Side-chain changes in an antibody against azurin

The surface this antibody covers on azurin, a small bacterial copper protein, is a cluster of loops next to short stretches of helix. Methionine, leucine, proline and alanine lie there among a few polar and charged residues.

Here is the target: ACDVSIEGNDSMQFNTKSIVVDKTCKEFTINLKHTGKLPKAAMGHNVVVSKKSDESAVATDGMKAGLNNDYVKAGDERVIAHTSVIGGGETDSVTFDVSKLKEGEDYAFFCSFPGHWSIMKGTIELGS

And here is our starting antibody Fv: VH: QVQLVQSGAEVKKPGASVKVSCKASGYTSDDLFIHWVRQAPGQGLEWMGYILINYGHTKYNEKFKGKATMTSDTSASTAYMELSSLRSDDTAVYYCARQVDWGTRTMDYWGQGTTVTVSS VL: DIVMTQSPSTLSASVGDRVTITCKASQSVLLLLAWYQQKPGKAPKLLISDADRLESGVPSRFSGSGSGTEFTLTISSLQPDDFATYFCQQINLYPWTFGQGTKLEIK

Predicted structure:
């Protein structure tokens, strides 16, 4: 399939640590659901995709960008895709071109909400 | 002005429990995070956890799970922390503090502290 | 847990001196680092957020710098009101942790 569903909760956890993207997909869609009840400002979640090596810098710049920018720096070329920040009971999706994932490179997904990214993270990779 | 007023000092025997209160005033109830920090005599600061007052949502430092229970009363704008099965090494000043900035996650308003003394 | 190590543990200085306190983290905390001042019998007072952002009402002689694992608090010209204990705190990973403190004493 060319999509995945991911849940984030009020305990600052994603329900998966690994996303595998089928190489035959032209585009891939990440569907995020917030299964908690807490508001966006207190326990918001997004999914941000970048190279693993860029994760810390993207998170740092995103923190400074603020909630109104979904905790992602505007025009950040290191970000392959990101959802909006959502609160409890909300959903959001993002679709990106699979060609942005290159063989031999390590990629990550994470929540860029301040203080979440070190726990709410995982790997995203091309399948065989 | 934001103000956090804590309940008074407590002297307890080992095995007892104590409930410390922290009443917030001087702003709307939309200010949501109350953190608890302890300071043993002559020691540094230890973060115990937080409660999101309007939702009752808590996050504990694992060290204090089972020892501390944080609750809130939204209508009274009051956070509570109960310490159970007290031991002499629970003797400390317990502070509550408000997190005022979602992005910085820092504690800019602190209560005056509540001294809890556990002695036989 | 992220261990925050302050140095020095105690610092003796005179009014007018420039003082620097260092805080090291056992792993990166990005910019999620705060500094607090505490006087005897009083609650801590927030001085600096985000490693270098001075809180409202804090004198400009205080400044912070650093990122990742190494951070400093500097007082450019020490005043009598500055004799206190200083704590750094990381807020990147739960549990949030403080440094052990640096006591700044009058020489």
């Amino acid at each position: 399939a060319c999509d995945v569903s991911i849940e984030g909760n009020d305990s600052m956890q994603f329900n998966t640590k690994s996303i595998v993207v089928d190489k035959t997909c032209k585009e891939f869609t990440i569907n995020l659901k917030h299964t908690g009840k807490l508001p966006k400002a207190a326990m918001g979640h997004n999914v941000v995709v970048s190279k693993k090596s860029d994760e810390s810098a993207v998170a740092t710049d995103g923190m400074k960008a603020g909630l109104n920018n979904d905790y992602v720096k505007a025009g950040d070329e290191r970000v392959i895709a990101h959802t909006s920040v959502i609160g409890g009971g909300e959903t959001d999706s993002v679709t990106f071109d699979v060609s942005k994932l290159k063989e031999g490179e390590d990629y990550a997904f994470f929540c860029s909400f301040p203080g979440h990214w070190s726990i709410m993270k995982g790997t995203i990779e091309l399948g065989s | 002005q934001v103000q956090l007023v804590q309940s008074g000092a407590e002297v307890k025997k080992p095995g007892a429990s104590v409930k410390v209160s922290c009443k917030a005033s001087g702003y709307t109830s939309d200010d949501l995070f109350i953190h608890w920090v302890r300071q043993a005599p002559g020691q540094g600061l230890e973060w115990m956890g937080y409660i999101l007052i309007n939702y009752g949502h808590t996050k504990y430092n694992e060290k204090f799970k089972g020892k501390a229970t944080m609750t809130s009363d939204t209508s009274a704008s009051t956070a509570y922390m109960e310490l159970s099965s007290l031991r002499s090494d629970d003797t400390a000043v317990y502070y509550c503090a408000r997190q005022v900035d979602w992005g910085t996650r820092t504690m800019d308003y602190w209560g005056q502290g509540t001294t809890v003394t556990v002695s036989s | 847990d992220i261990v925050m190590t302050q140095s020095p543990s105690t610092l003796s200085a005179s009014v007018g001196d420039r003082v620097t306190i260092t805080c090291k983290a056992s792993q990166s905390v990005l910019l999620l680092l705060a500094w607090y001042q505490q006087k005897p019998g009083k609650a801590p007072k927030l001085l600096i957020s985000d490693a270098d952002r001075l809180e409202s009402g804090v004198p400009s002689r205080f400044s912070g710098s650093g990122s990742g694992t190494e951070f400093t608090l500097t007082i450019s010209s020490l005043q009598p009101d500055d004799f206190a204990t200083y704590f750094c705190q990381q807020i990147n990973l739960y549990p949030w942790t403080f440094g052990q403190g640096t006591k700044l004493e009058i020489k």

HC and LC mark the binder's heavy and light chains, each numbered sequentially. The structures are computed, and every effect we discuss comes from a model's assessment of the interface, with nothing measured.

1. We begin in CDR-H3 with HC W102→L, where the tryptophan rests against target A41 and A42. Following this change, the binder is predicted to bind more strongly, so we keep it. Leucine reaches the same alanines, which suggests that their small methyl groups are served well without a bulky ring.

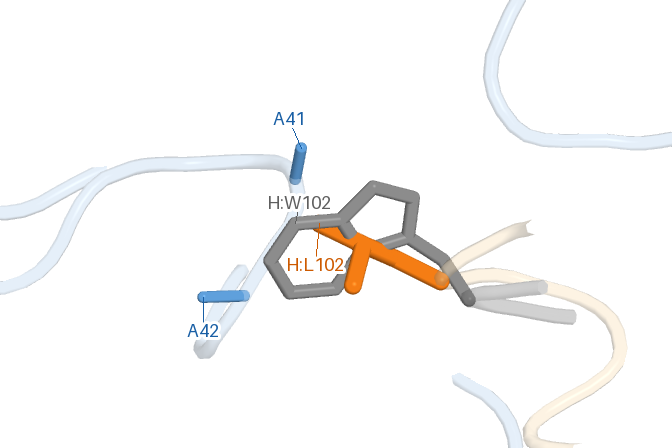
HC W102→L beside target A41 and A42, with the old side chain gray, the new one orange and target residues blue. Here and below, any dashes link polar atoms that lie close in one sampled model; a bond that most other predictions lack is treated as absent in the text.

2. HC D31→V replaces a CDR-H1 aspartate lying against target P39. This mutant looks like a better binder in the model than the best design so far, and the change carries forward. Valine keeps target P39 and adds A42, and this nonpolar spot probably prefers it to a charge that must shed water.

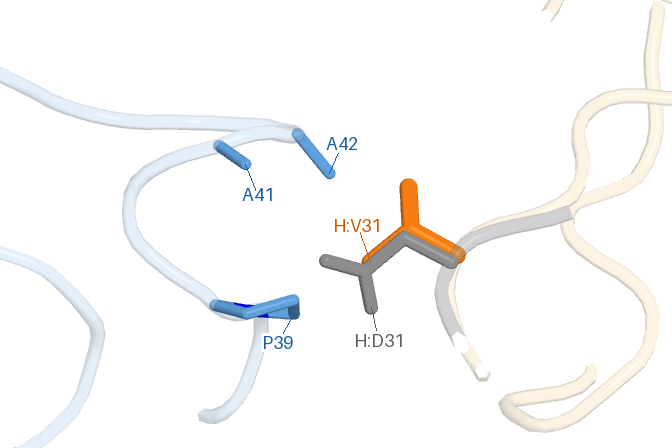
HC D31→V with target P39, A41 and A42.

3. In CDR-H2, HC H57→L replaces a histidine touching target D10 and L38. The predicted effect on binding is very unfavorable, and histidine stays. The model cannot place this mutant with confidence, so we can only suppose that a polar ring suits the neighboring aspartate better than leucine does.

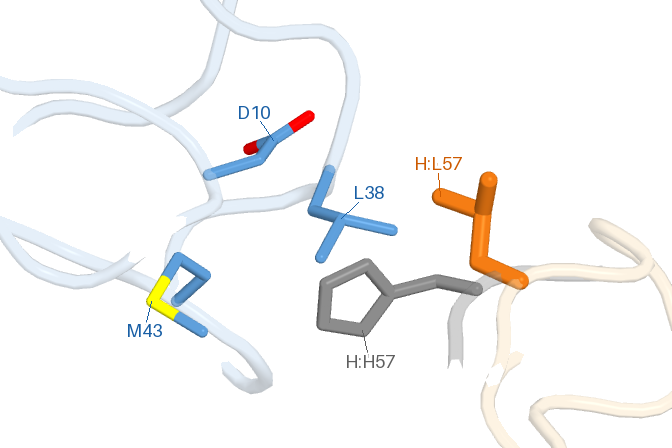
HC H57→L with target D10, L38 and M43.

4. HC D108→F alters a CDR-H3 residue with no lasting contact to azurin. After the change, expected binding is about as strong as before, and we retain aspartate. Phenylalanine finds no steady partner either, which likely explains the indifference.

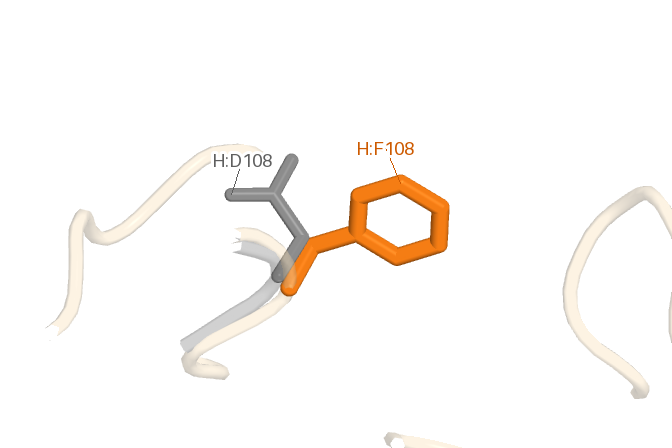
HC D108→F, with no target residue near enough to draw.

5. HC G103→L adds a side chain where glycine just grazes target Y71 and P114. The mutant looks like a worse binder in the prediction, so glycine stays. Leucine only brushes target M63, but contacts shift elsewhere: HC K59 gains target M12, HC L102 gains target F113, LC L31 loses target T60, and LC L93 moves from target I119 to S118. The added bulk may be changing how the antibody sits.

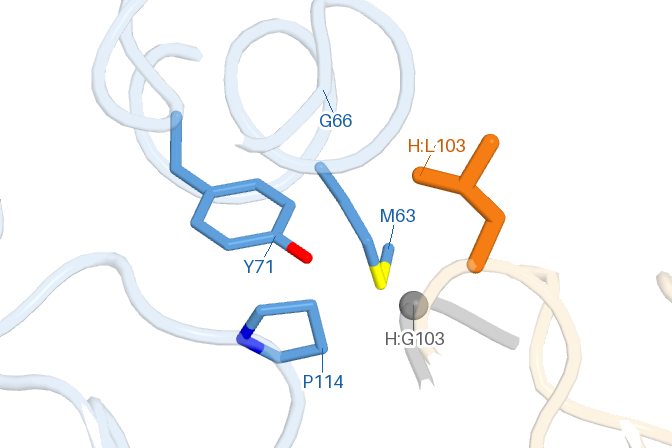
HC G103→L with target M63, G66, Y71 and P114.

6. Over in CDR-L3, LC Y94→R replaces a tyrosine leaning on target M12. The computed effect on binding is strongly unfavorable, and we set the change aside. Arginine skims target S11 and M12, while HC R105 loses its packing against target P114. A charge beside the nonpolar methionine is a plausible cause.

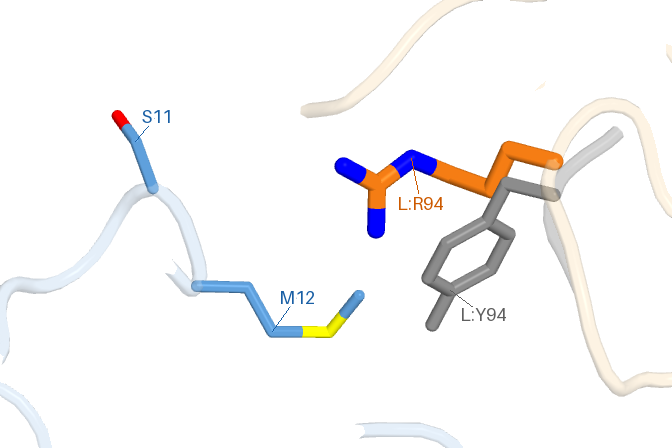
LC Y94→R with target S11 and M12.

7. LC L31→D takes us to CDR-L1, where leucine lies along the target helix at T60, M63 and K64. Following this change, predicted binding is weaker, and we do not keep it. Aspartate makes only a glancing contact with target T60. Despite the nearby lysine, its charge apparently cannot repay the lost nonpolar packing.

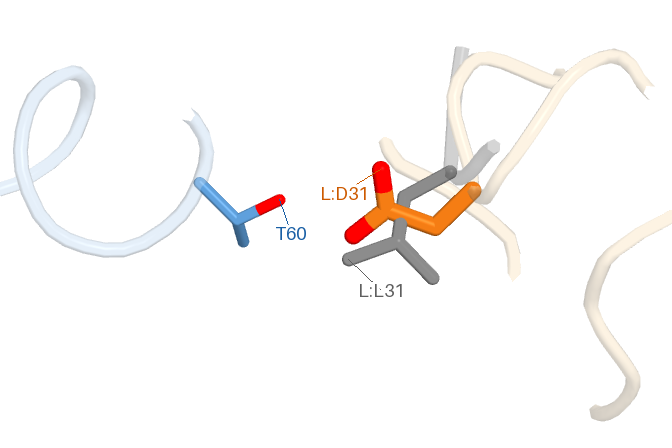
LC L31→D with target T60, the old binder laid onto the new pose.

8. LC L31→I swaps that same leucine, against target T60, M63 and K64, for its isomer. This mutant looks like a better binder in the model and becomes the best design so far. Isoleucine touches target T60 and K64 but gives up M63, so the contacts alone do not explain the gain. Perhaps branching nearer the backbone fits the helix better.

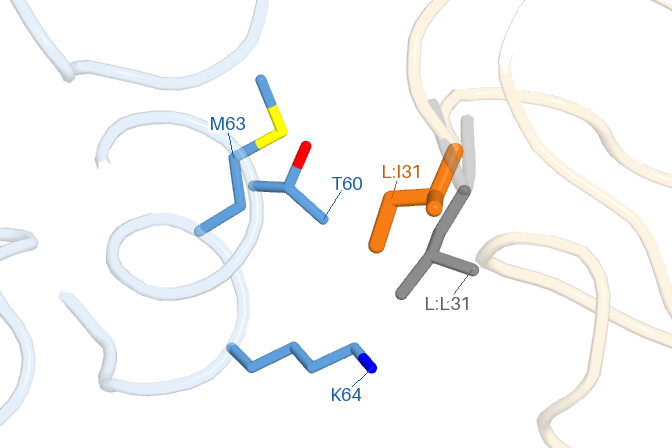
LC L31→I with target T60, M63 and K64.

9. Next door, LC L32→W replaces a leucine in contact with target M63. The predicted effect on binding is unfavorable, so leucine remains. Tryptophan reaches target T60 as well as M63, and HC L52 gains target A42. However, HC R105 loses its hydrogen bond to the target P114 backbone, LC L30 loses target M63, and LC L93 loses target I119. The large ring seems to win its contact at its neighbors' expense.

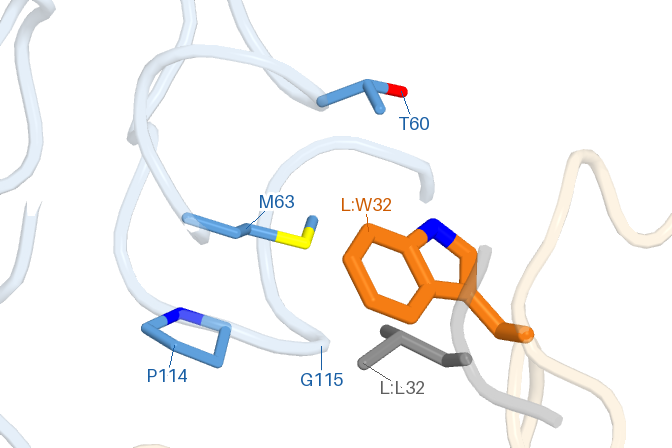
LC L32→W with target T60, M63, P114 and G115.

10. HC D101→P replaces a CDR-H3 aspartate that makes no consistent contact with the target. With proline, the binder is expected to bind about as strongly as before, and aspartate stays. Proline also stays clear of azurin, and the loop appears to tolerate its rigidity.

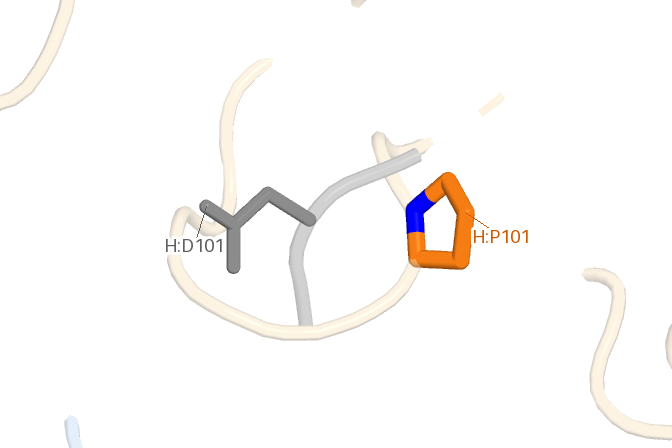
HC D101→P, with no target residue close enough to show.

11. LC I91→Y changes a CDR-L3 isoleucine that likewise has no steady target partner. In the model, this mutant looks like a better binder than the best design so far, and we carry it forward. Tyrosine merely brushes target G115, but HC D101 now meets target A41, and HC R105 moves its hydrogen bond from the backbone of target P114 to that of M63. The benefit may therefore be indirect, through the positioning of CDR-H3.

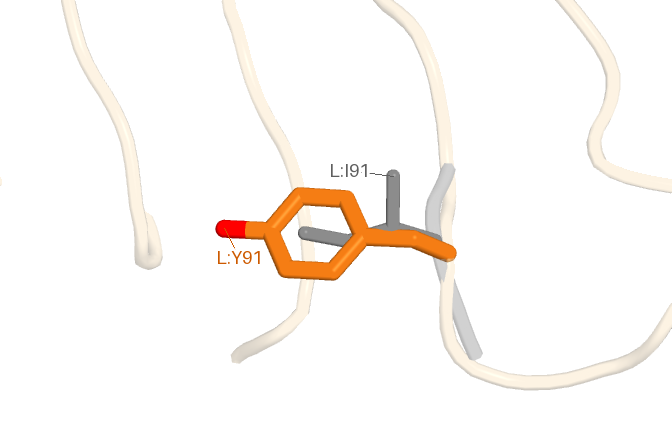
LC I91→Y, with no target residue within drawing distance.

12. LC I31→Y puts a ring where isoleucine touches target T60 and K64. The computed effect on binding is very unfavorable, so we keep isoleucine. Tyrosine covers target T60, M63 and K64, yet LC N92 loses a backbone hydrogen bond to target S118. The ring is probably too large to fit without displacing other parts of the light chain.

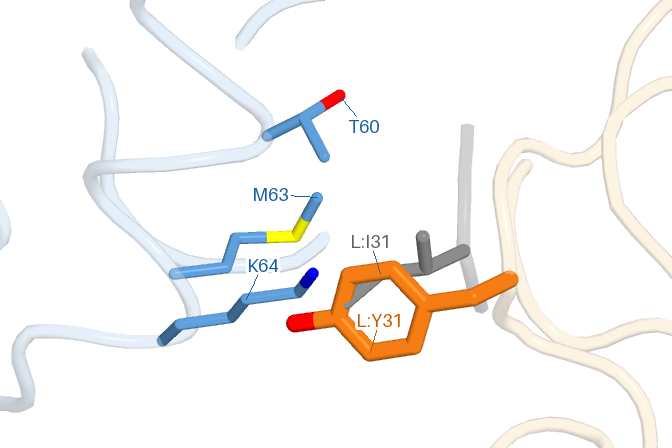
LC I31→Y with target T60, M63 and K64.

13. LC L30→Y replaces a leucine nestled among target S56, M63 and W117. Following this change, the binder is predicted to bind more weakly, and leucine stays. Tyrosine keeps target S56 and W117 but loses M63, while LC N92 trades its backbone hydrogen bond to target S118 for a side-chain one. The flat ring may fill this space less well than leucine.

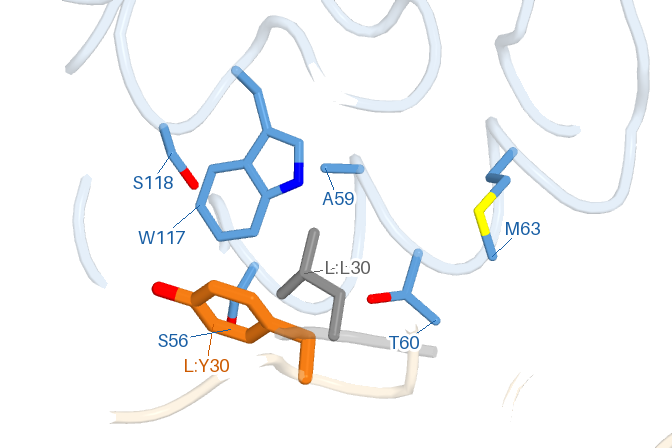
LC L30→Y with target residues including S56, M63, W117 and S118.

14. LC Y94→M returns us to the tyrosine on target M12. This mutant looks like neither a better nor a worse binder in the prediction, and we retain tyrosine. Methionine makes no steady contact, so that packing seems dispensable. Arginine's penalty here more likely came from its own charge or shape.

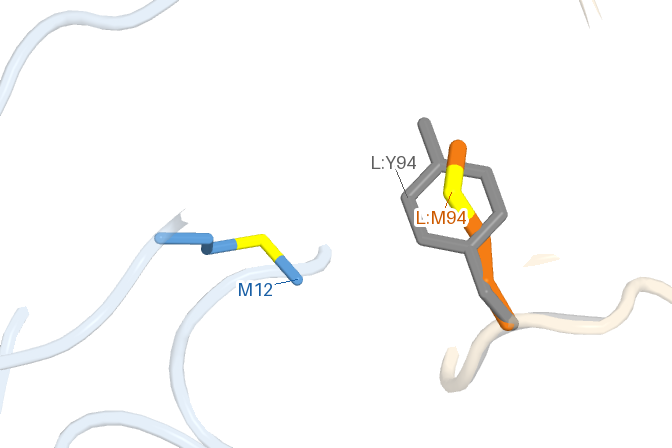
LC Y94→M with target M12.

15. Back in CDR-H2, HC Y55→V shortens a side chain that covers target L38 and P39. The predicted effect on binding is strongly unfavorable, and tyrosine stays. No reliable arrangement of the complex emerges, but valine is presumably too short to replace a ring lying across leucine and proline.

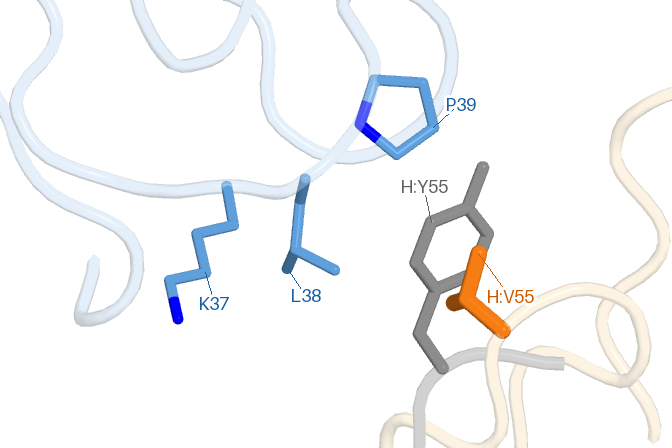
HC Y55→V with target K37, L38 and P39.

16. LC N92→H replaces the asparagine that makes the backbone hydrogen bond to target S118. After this change, modelled binding is much weaker, so asparagine remains. Histidine lies against target W117 instead. HC V31 gains target A41, but HC R105 loses its bond to target M63, LC L30 loses that same methionine, and LC I31 loses target K64. The ring seems to unsettle contacts along the helix.

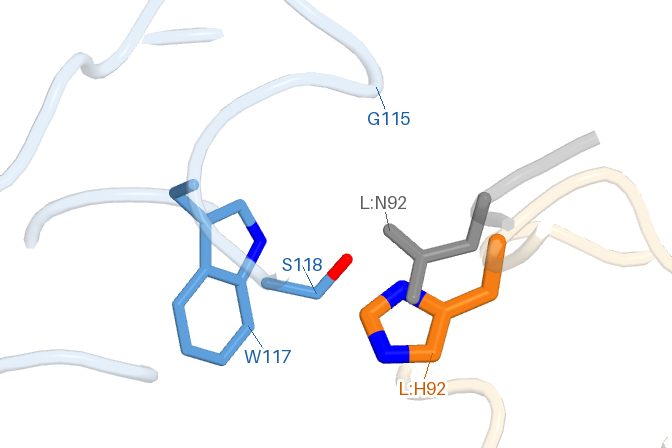
LC N92→H with target G115, W117 and S118.

17. LC N92→L gives that asparagine, bonded to target S118, a nonpolar replacement of similar size. The mutant looks like a far worse binder in the model than the best design so far, and we leave it. Leucine also exchanges the hydrogen bond for contact with target W117. Together, these replacements suggest that asparagine helps hold the loop in position for that bond.

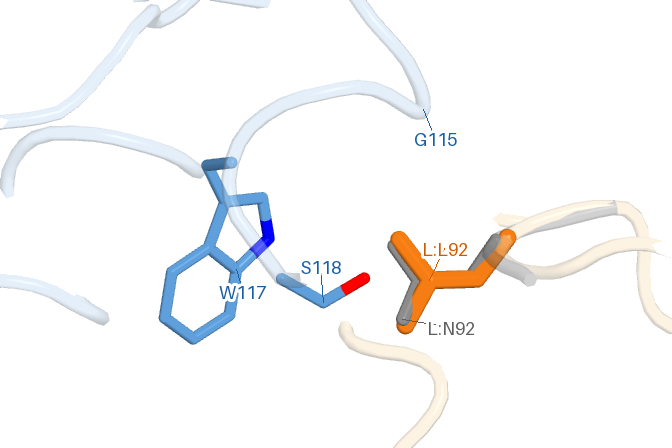
LC N92→L with target G115, W117 and S118.

The best design overall combines HC D31→V, HC W102→L, LC L31→I and LC I91→Y. It is predicted to bind far better than the start, with a confidently modelled interface.

Its sequence is: VH: QVQLVQSGAEVKKPGASVKVSCKASGYTSDVLFIHWVRQAPGQGLEWMGYILINYGHTKYNEKFKGKATMTSDTSASTAYMELSSLRSDDTAVYYCARQVDLGTRTMDYWGQGTTVTVSS VL: DIVMTQSPSTLSASVGDRVTITCKASQSVLILLAWYQQKPGKAPKLLISDADRLESGVPSRFSGSGSGTEFTLTISSLQPDDFATYFCQQYNLYPWTFGQGTKLEIK

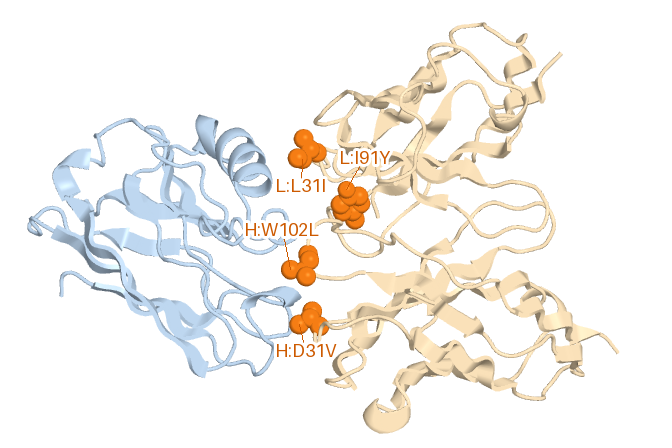
The whole final complex, with azurin pale blue, the binder pale orange and side chains that differ from the start as orange spheres.

So what does this surface want? Around target L38, P39 and A42, the predictions favor a small nonpolar valine at HC 31 and the rings of HC Y55 and H57, with the untested HC F33 and L52 packing alongside. In CDR-H3 they prefer leucine to tryptophan at HC 102, although it is not among the final contacts, and glycine to leucine at HC 103.

Along the target helix from S56 to K64, they favor branched aliphatic side chains: leucine at LC 30 and 32, and isoleucine at LC 31. They also favor LC N92, with its backbone hydrogen bond to target S118, and tyrosine at LC 91, which may help HC R105 bond to the backbone of target M63. They argue against large aromatics at LC 30 to 32, aspartate at LC 31, arginine at LC 94, and trading the hydrogen bond at LC 92 for extra packing.